Biochemist: How does an antibody grip an exposed strand edge, a few hydrophobic side chains and a rim of polar loops? That is the problem at this site on cytidine deaminase from a Flavobacteriales bacterium.

The target sequence is MSQKQIISIELETVADISDLSSEEKNLVLAAKDVATRAYAPYSHFNVGAALLLSDGTIVTGSNQENAAYPSGLCAERVAMFSAGAAFPGKSFTKIAVYAHSAKLDLSTPVTPCGACRQVMAEYEDIHQNAIRVLMASDEKIMAVNGINALLPFRFKMPPKK

The starting Fv, numbered sequentially along each chain, is VH: EVQLVESGGGLVQPKGSLKLSCAASGFTFGDYAMNWVRQAPGKGLEWVARILSEILGYATYYADSVKDRFTISRDDSQSMLYLQMNNLKTEDTAMYYCVRLHPQIVTPSDPRETQYWGQGTLVTVSA VL: DIQMTQSTSSLSASLGDRVTISCRASQDIRGNLNWYQQKPDGTVKVLIYYASRLASGVPSRFSGSGSGTDYSLTISNLEQEDIATYFCQQDEGTLWTFGGGTKLEIK

Backbone model:
Amino acid sequence: MSQKQIISIELETVADISDLSSEEKNLVLAAKDVATRAYAPYSHFNVGAALLLSDGTIVTGSNQENAAYPSGLCAERVAMFSAGAAFPGKSFTKIAVYAHSAKLDLSTPVTPCGACRQVMAEYEDIHQNAIRVLMASDEKIMAVNGINALLPFRFKMPPKK
Amino acid sequence: EVQLVESGGGLVQPKGSLKLSCAASGFTFGDYAMNWVRQAPGKGLEWVARILSEILGYATYYADSVKDRFTISRDDSQSMLYLQMNNLKTEDTAMYYCVRLHPQIVTPSDPRETQYWGQGTLVTVSA
Amino acid sequence: DIQMTQSTSSLSASLGDRVTISCRASQDIRGNLNWYQQKPDGTVKVLIYYASRLASGVPSRFSGSGSGTDYSLTISNLEQEDIATYFCQQDEGTLWTFGGGTKLEIK
């Protein structure tokens, strides 16, 4: 006999960036600015990420494509990996992700890919705090509190016996 | 070259007020978070206050010992950091240092910068 | 608030000696510990950040170690210019706290 469970997520949607706090507005703007530094000659899909650390430092990244597509790296992981190396003890409190394309309709904000969700989950586990994820386009912003909203069953190493 | 020059210290009576200034040069002041740190005579260092850059809304943070009495502020157009000190107490007697932190935004291509400390300005609170 | 304790307030040592200064945090600070040198003229500079990383321009005779709640600064081959007071400081978040300092004197 099977048992069912319901997992609910809370999605926050904001139509105008001016309705965000000053901190979150500026984090989205930093992600938007760094998206202009993306290397995306194959997709023309420019993504920027701005990662807020526990001490107020912002670490940015933009997607870096490769002719061998699997060798590319998403904006979120560029920011998170560089922060992990440069600031290994600082917690990640918020991340803003912004995407732009001349070719694609981005009225619905782009969300992190599965690999980026698992990397966010790893840092949540290391730091023992939730990361607020802001997913932005020019037309709207979506936000969730904690990666469980995007990855309810993250991979974790099983505990030793 | 990076310079931080504090001024405005002096002798003041208890319950009085004083405003400290820090003139910054040699770097893009508006890109950096800034701190005040103090040292009472013969004692150790004590963090006082922090103000973040414009990108984080000039958010401010205070040590409990000075909360509601001190106000940190900045004027990025003049490259100035300020500390307004009200209702001063004898335990506020200290050398006050202006401190530059890391740039507020860091990219993978930027080397990390070391903090920079000014020479300090002395505040004496005595009856 | 996180309290930082330097149990030794002063040390005397000879030129060429190896000295170690200890620092203890009241809770796990996950390596978010910096070491500062304050010269007798009052000048302050960062020596070590993130427990063990040498700041730019700092001589390699300075080293830091530790994790969790227990940290130390080691100065090998002590030189005259190392006469100073040394402070540890935690910076896990926006709130900074400093240790009480350890004054180093050369015999």

Structural biologist: Every structure and binding outcome here is computed rather than measured. In the starting model, VH Gln104 and Val106 pair backbone to backbone with the target strand at Ile58 and Thr60, while VL meets the loop around target Gly89 and Lys90.

Biochemist: The first trial puts methionine in place of VH Arg112, which rests against target Phe87. Is it worth making?

Structural biologist: Probably, yes. A gain in binding is predicted, and this becomes the reference. Met112 has no persistent contact, and VH Glu54 loses its backbone hydrogen bond to target Asn26, so the contacts don't explain the gain.

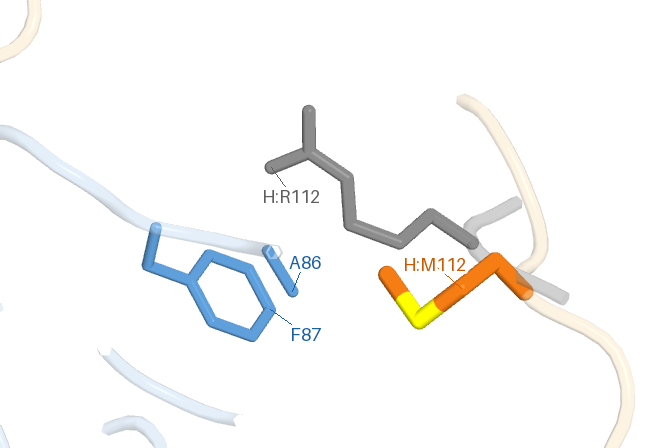
Methionine (orange) in place of VH Arg112 (gray), with target Ala86 and Phe87 in blue. Each close-up shows one of several predicted models, with close polar atoms joined by dashes; only those that persist from model to model count as bonds in the text.

Biochemist: VH Pro111 has no lasting contact with the target. Does leucine in its place improve binding, or is it a liability?

Structural biologist: A predicted liability. Leucine reaches target Ala86 and Phe87, but VH Val106 loses its backbone bond to Thr60, VH Pro108 leaves Ser82, and VL Arg30 loses a bond to the His127 backbone. Proline's ring may help shape CDR-H3.

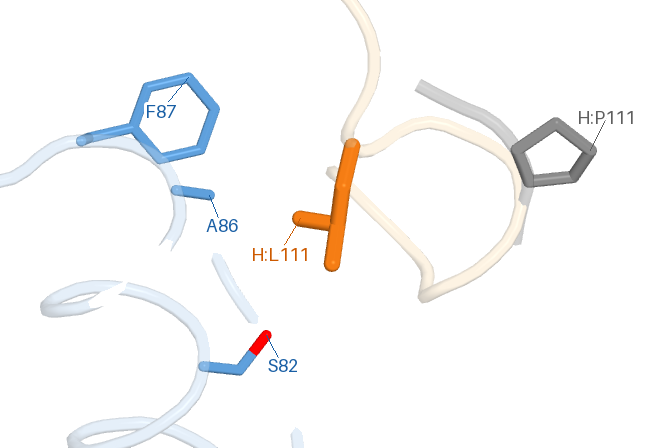
Leucine in place of VH Pro111, with the old binder overlaid on the new pose, near target Ser82, Ala86 and Phe87.

Biochemist: Take isoleucine in place of VH Val106, glutamate in place of VL Arg30 and tryptophan in place of VL Asp91. Besides strand pairing, Val106 touches target Thr57 and Phe87. Arg30 hydrogen-bonds to Ser91 and His127, and Asp91 forms a salt bridge with Lys90. Is predicted affinity enhanced?

Structural biologist: No, it is predicted to be greatly diminished, with no reliable pose. Removing a salt bridge, reversing a charge or crowding the strand could each be responsible.

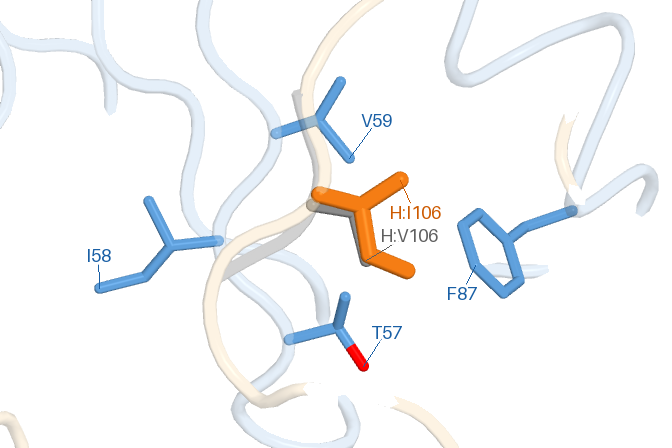
Isoleucine in place of VH Val106, with target Thr57, Ile58, Val59 and Phe87.

Biochemist: Is tryptophan in place of VL Arg30, the partner of target Ser91 and His127, harmful or helpful?

Structural biologist: Neither; it is predicted to be roughly neutral, so the reference stays. Tryptophan only grazes target Gly89 and Ile126, suggesting that arginine's charge and hydrogen bonds are dispensable here.

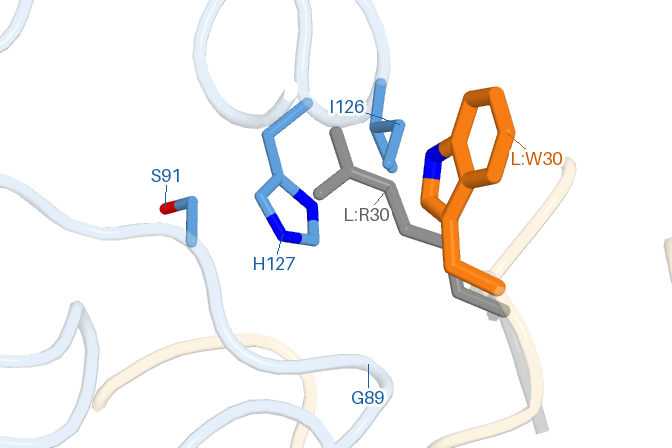
Tryptophan in place of VL Arg30, with target Gly89, Ser91, Ile126 and His127.

Biochemist: VL Asn32 hydrogen-bonds to target Lys90 and the Gly89 backbone. Would threonine in its place hurt?

Structural biologist: No, it is predicted to help, and we keep it. Threonine lies against Gly89 without those bonds. VL Arg30 loses its His127 bond, but VL Tyr50 now meets Lys90, VL Glu92 bonds to Ser91, and VH Met112 reaches Ala86. The compact side chain may let its neighbours settle closer.

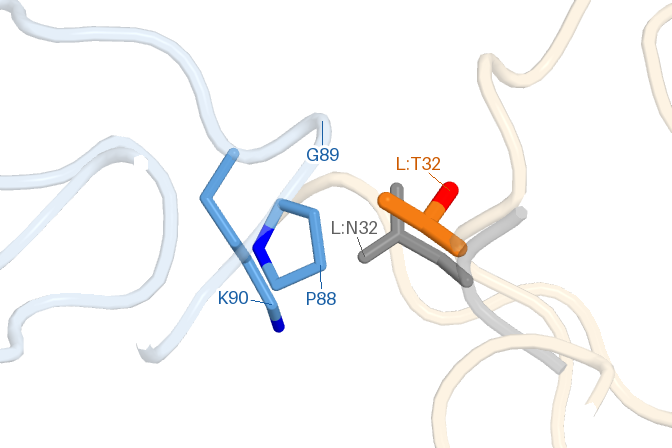
Threonine in place of VL Asn32, with target Pro88, Gly89 and Lys90.

Biochemist: VL Arg30 now touches target His127 and bonds to Ser91 and the Gly89 backbone. Is serine in its place worthwhile?

Structural biologist: Probably not. Predicted binding falls steeply, and no dependable pose emerges. Since tryptophan is tolerated on the earlier reference, reach or bulk may matter more than charge.

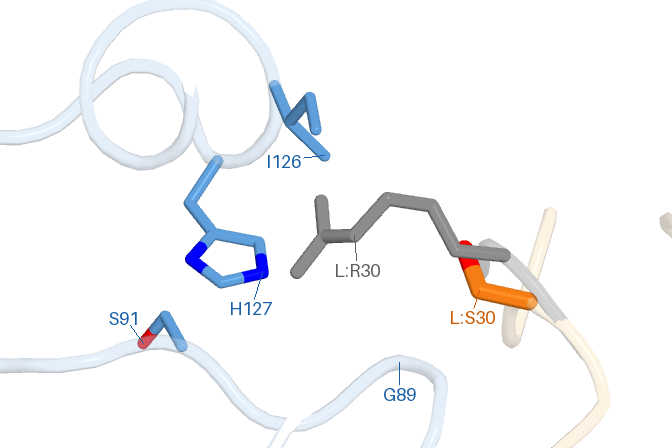
Serine in place of VL Arg30, with target Gly89, Ser91, Ile126 and His127.

Biochemist: Consider lysine in place of VH Met112, asparagine in place of VL Thr32 and leucine in place of VL Glu92. Met112 touches target Ala86 and Phe87, Thr32 touches Gly89, and Glu92 bonds to Ser54 and Ser91. Improvement or liability?

Structural biologist: A severe liability in the prediction, leaving the pose uncertain. Lysine brings charge back beside a hydrophobic patch, asparagine undoes a gain, and leucine's side chain cannot hydrogen-bond. Their shares can't be separated.

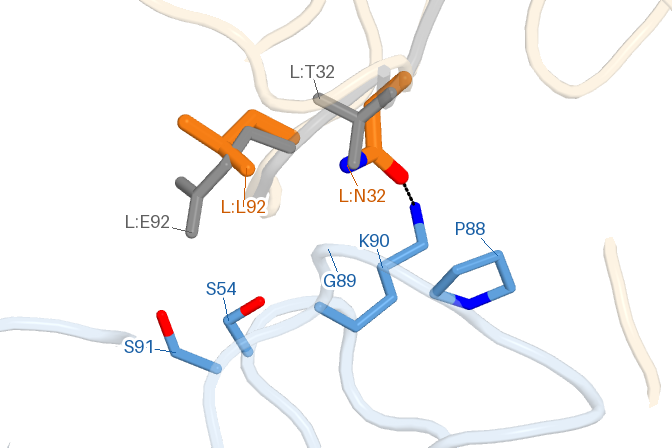
Leucine in place of VL Glu92 and asparagine in place of VL Thr32, with target Ser54, Gly89, Lys90 and Ser91.

Biochemist: Pair those same substitutions at VH Met112 and VL Thr32 with valine in place of VH Ile105, which lies against target Ile58. Does modelled affinity exceed the reference?

Structural biologist: No, it is modelled as far lower, again without a trustworthy pose. Suspicion falls on the shared lysine and asparagine, though neither is isolated.

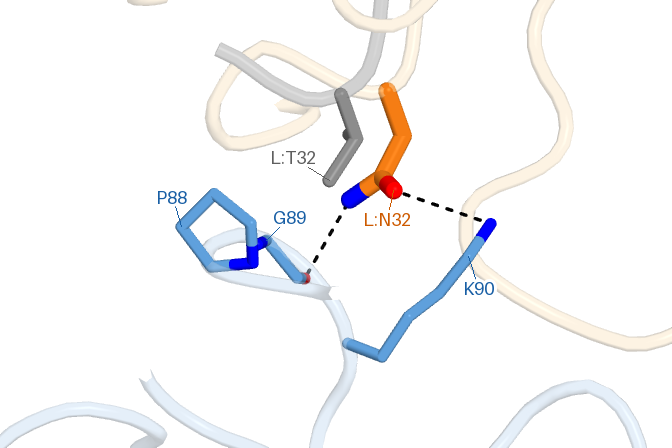
Asparagine in place of VL Thr32, with target Pro88, Gly89 and Lys90.

Biochemist: VL Tyr50 covers target Phe87, Pro88 and Lys90. Is tryptophan in its place harmful or helpful?

Structural biologist: Very harmful, by prediction. Tryptophan keeps Phe87 and Pro88 but loses Lys90. VH Met112 also parts from Ala86, VL Arg30 from His127, and VL Glu92 from Ser91. The larger ring probably disturbs the fit along this loop.

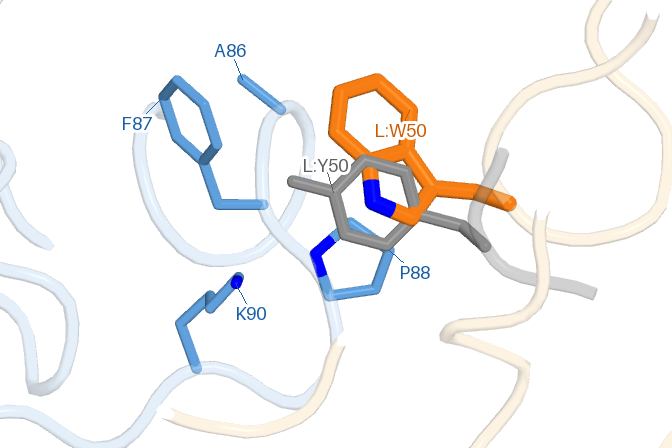
Tryptophan in place of VL Tyr50, with target Ala86, Phe87, Pro88 and Lys90.

Biochemist: VH Gly57 just brushes target Ser22, and VL Thr94 touches Asp55. Would aspartate in place of Gly57, with tyrosine in place of Thr94, hurt?

Structural biologist: No, the pair is expected to help, and it joins the reference. Aspartate hydrogen-bonds to Ser22, while tyrosine spreads across target Asp55 and Gly56. Either or both could supply the gain.

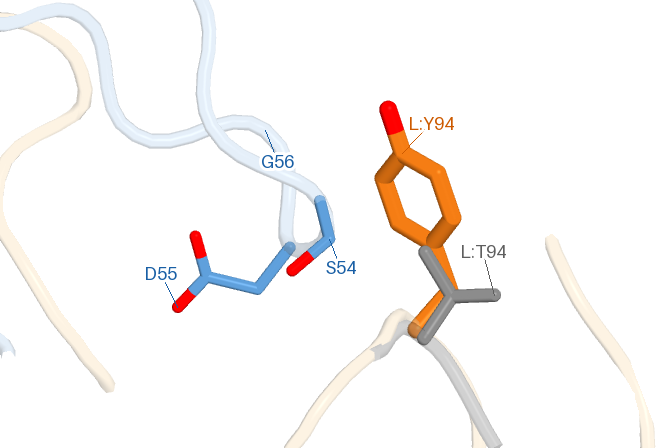
Tyrosine in place of VL Thr94, with target Ser54, Asp55 and Gly56.

Biochemist: VH Pro111 still has no stable contact. Is leucine in its place worth it on this reference?

Structural biologist: Probably not; binding is predicted to fall. Leucine again meets target Ala86 and Phe87, while VH Val106 loses its Thr60 bond and VH Met112 loses Ala86. The new contact apparently cannot pay for a disturbed loop.

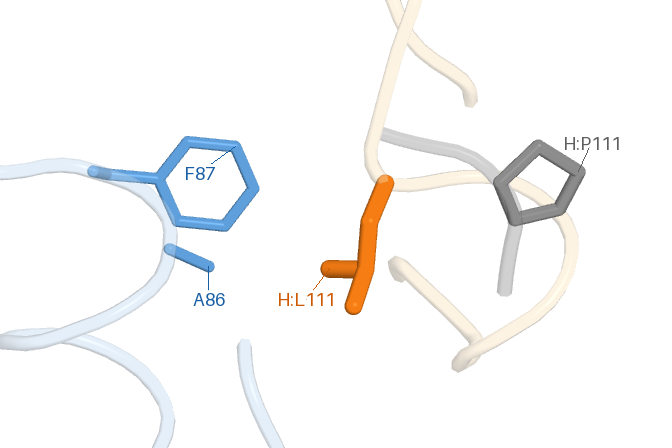
Leucine in place of VH Pro111, with target Ala86 and Phe87.

Biochemist: VH Leu56 nestles among target Glu23, Leu52, Gly56 and Ile58, and VL Glu92 bonds to Ser54 and Ser91. Do tryptophan in place of Leu56 and tyrosine in place of Glu92 improve things, or are they a liability?

Structural biologist: Together they are a major predicted liability, with no convincing pose. Tryptophan may overfill the hollow, or tyrosine may disrupt the serine contacts.

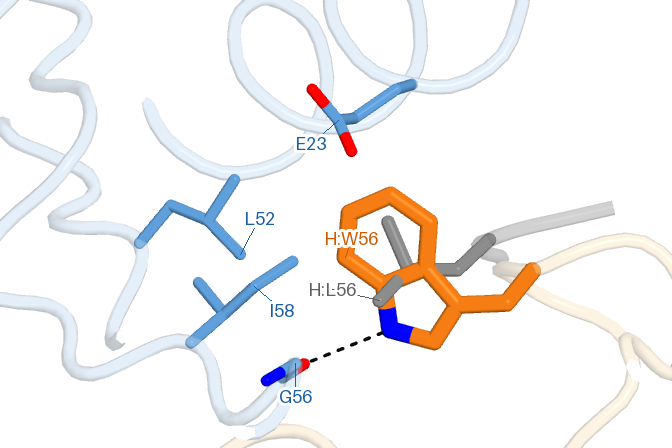
Tryptophan in place of VH Leu56, with target Glu23, Leu52, Gly56 and Ile58.

Biochemist: Take valine in place of VH Ile105, serine in place of VH Thr107 and threonine in place of VL Leu95. Ile105 touches target Ile58, Thr107 skims Thr60, and Leu95 has no regular partner. Is computed affinity enhanced?

Structural biologist: Yes, it is computed as enhanced, and all three carry forward. Their contacts are essentially unchanged, and VL Arg30 loses its bond to target Ser91, so the interface offers no clear explanation. Valine is evidently acceptable in this company.

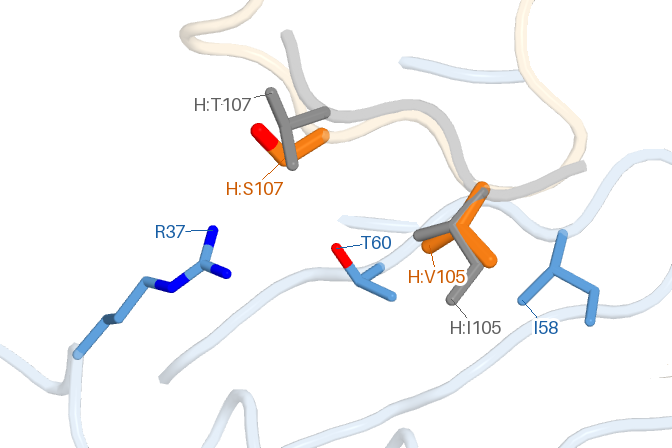
Valine in place of VH Ile105 and serine in place of VH Thr107, with target Arg37, Ile58 and Thr60.

Biochemist: With those aboard, is leucine in place of VH Pro111, still without a target partner, harmful or helpful?

Structural biologist: Harmful, the prediction says, and this time leucine makes no lasting contact either. A preference for proline's constrained backbone would fit all three leucine trials.

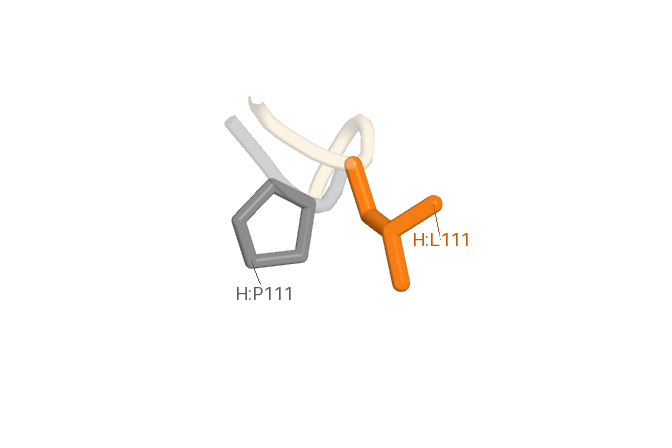
Leucine in place of VH Pro111, with no target residue close enough to draw.

Biochemist: VH Thr114 also lacks a consistent contact. Would glutamate in its place hurt?

Structural biologist: No, it is predicted to help, and it is kept. Glutamate stays clear of the target too, so contacts can't account for this.

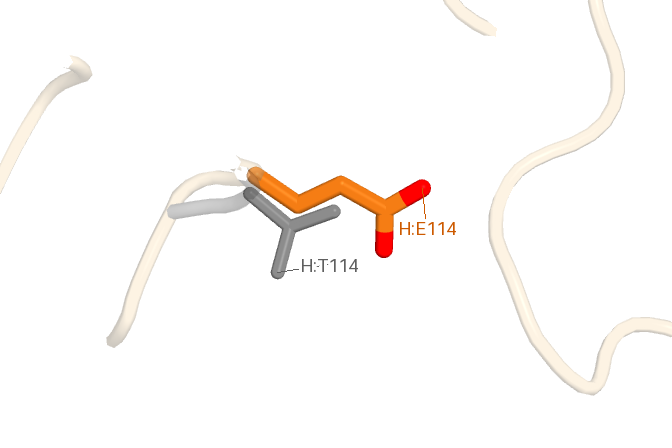
Glutamate in place of VH Thr114, with no target residue close enough to draw.

Biochemist: Which design comes out best overall?

Structural biologist: That one, with a confidently modelled interface and far better predicted binding than the start. It carries VH Asp57, Val105, Ser107, Met112 and Glu114, plus VL Thr32, Tyr94 and Thr95.

Its sequence is VH: EVQLVESGGGLVQPKGSLKLSCAASGFTFGDYAMNWVRQAPGKGLEWVARILSEILDYATYYADSVKDRFTISRDDSQSMLYLQMNNLKTEDTAMYYCVRLHPQVVSPSDPMEEQYWGQGTLVTVSA VL: DIQMTQSTSSLSASLGDRVTISCRASQDIRGTLNWYQQKPDGTVKVLIYYASRLASGVPSRFSGSGSGTDYSLTISNLEQEDIATYFCQQDEGYTWTFGGGTKLEIK

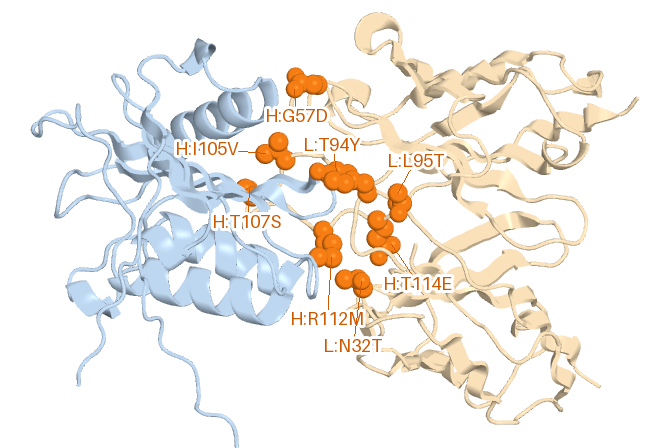
The final complex, with the target pale blue, the binder pale orange and side chains that differ from the start as orange spheres.

Biochemist: So what does this target want from a binder?

Structural biologist: The predictions favor keeping the backbone pairing of VH Gln104 and Val106 with target Ile58 and Thr60, with aliphatic side chains at VH 55, 56 and 105 around Ile58. Along the target loop from Phe87 to Lys90, they favor tyrosine at VL 50, compact threonine at VL 32 and a large side chain at VL 30, with VL Asp91 retained opposite Lys90. VH Asp57 by target Ser22 and VL Tyr94 over Asp55 are favored as a pair. In CDR-H3, proline suits position 111, and methionine beats arginine at 112.

They disfavor leucine at VH 111, serine at VL 30 and tryptophan at VL 50. Tryptophan at VH 56 or VL 91, lysine at VH 112 and replacing VL Glu92 also warrant caution, though that evidence comes only from combined substitutions.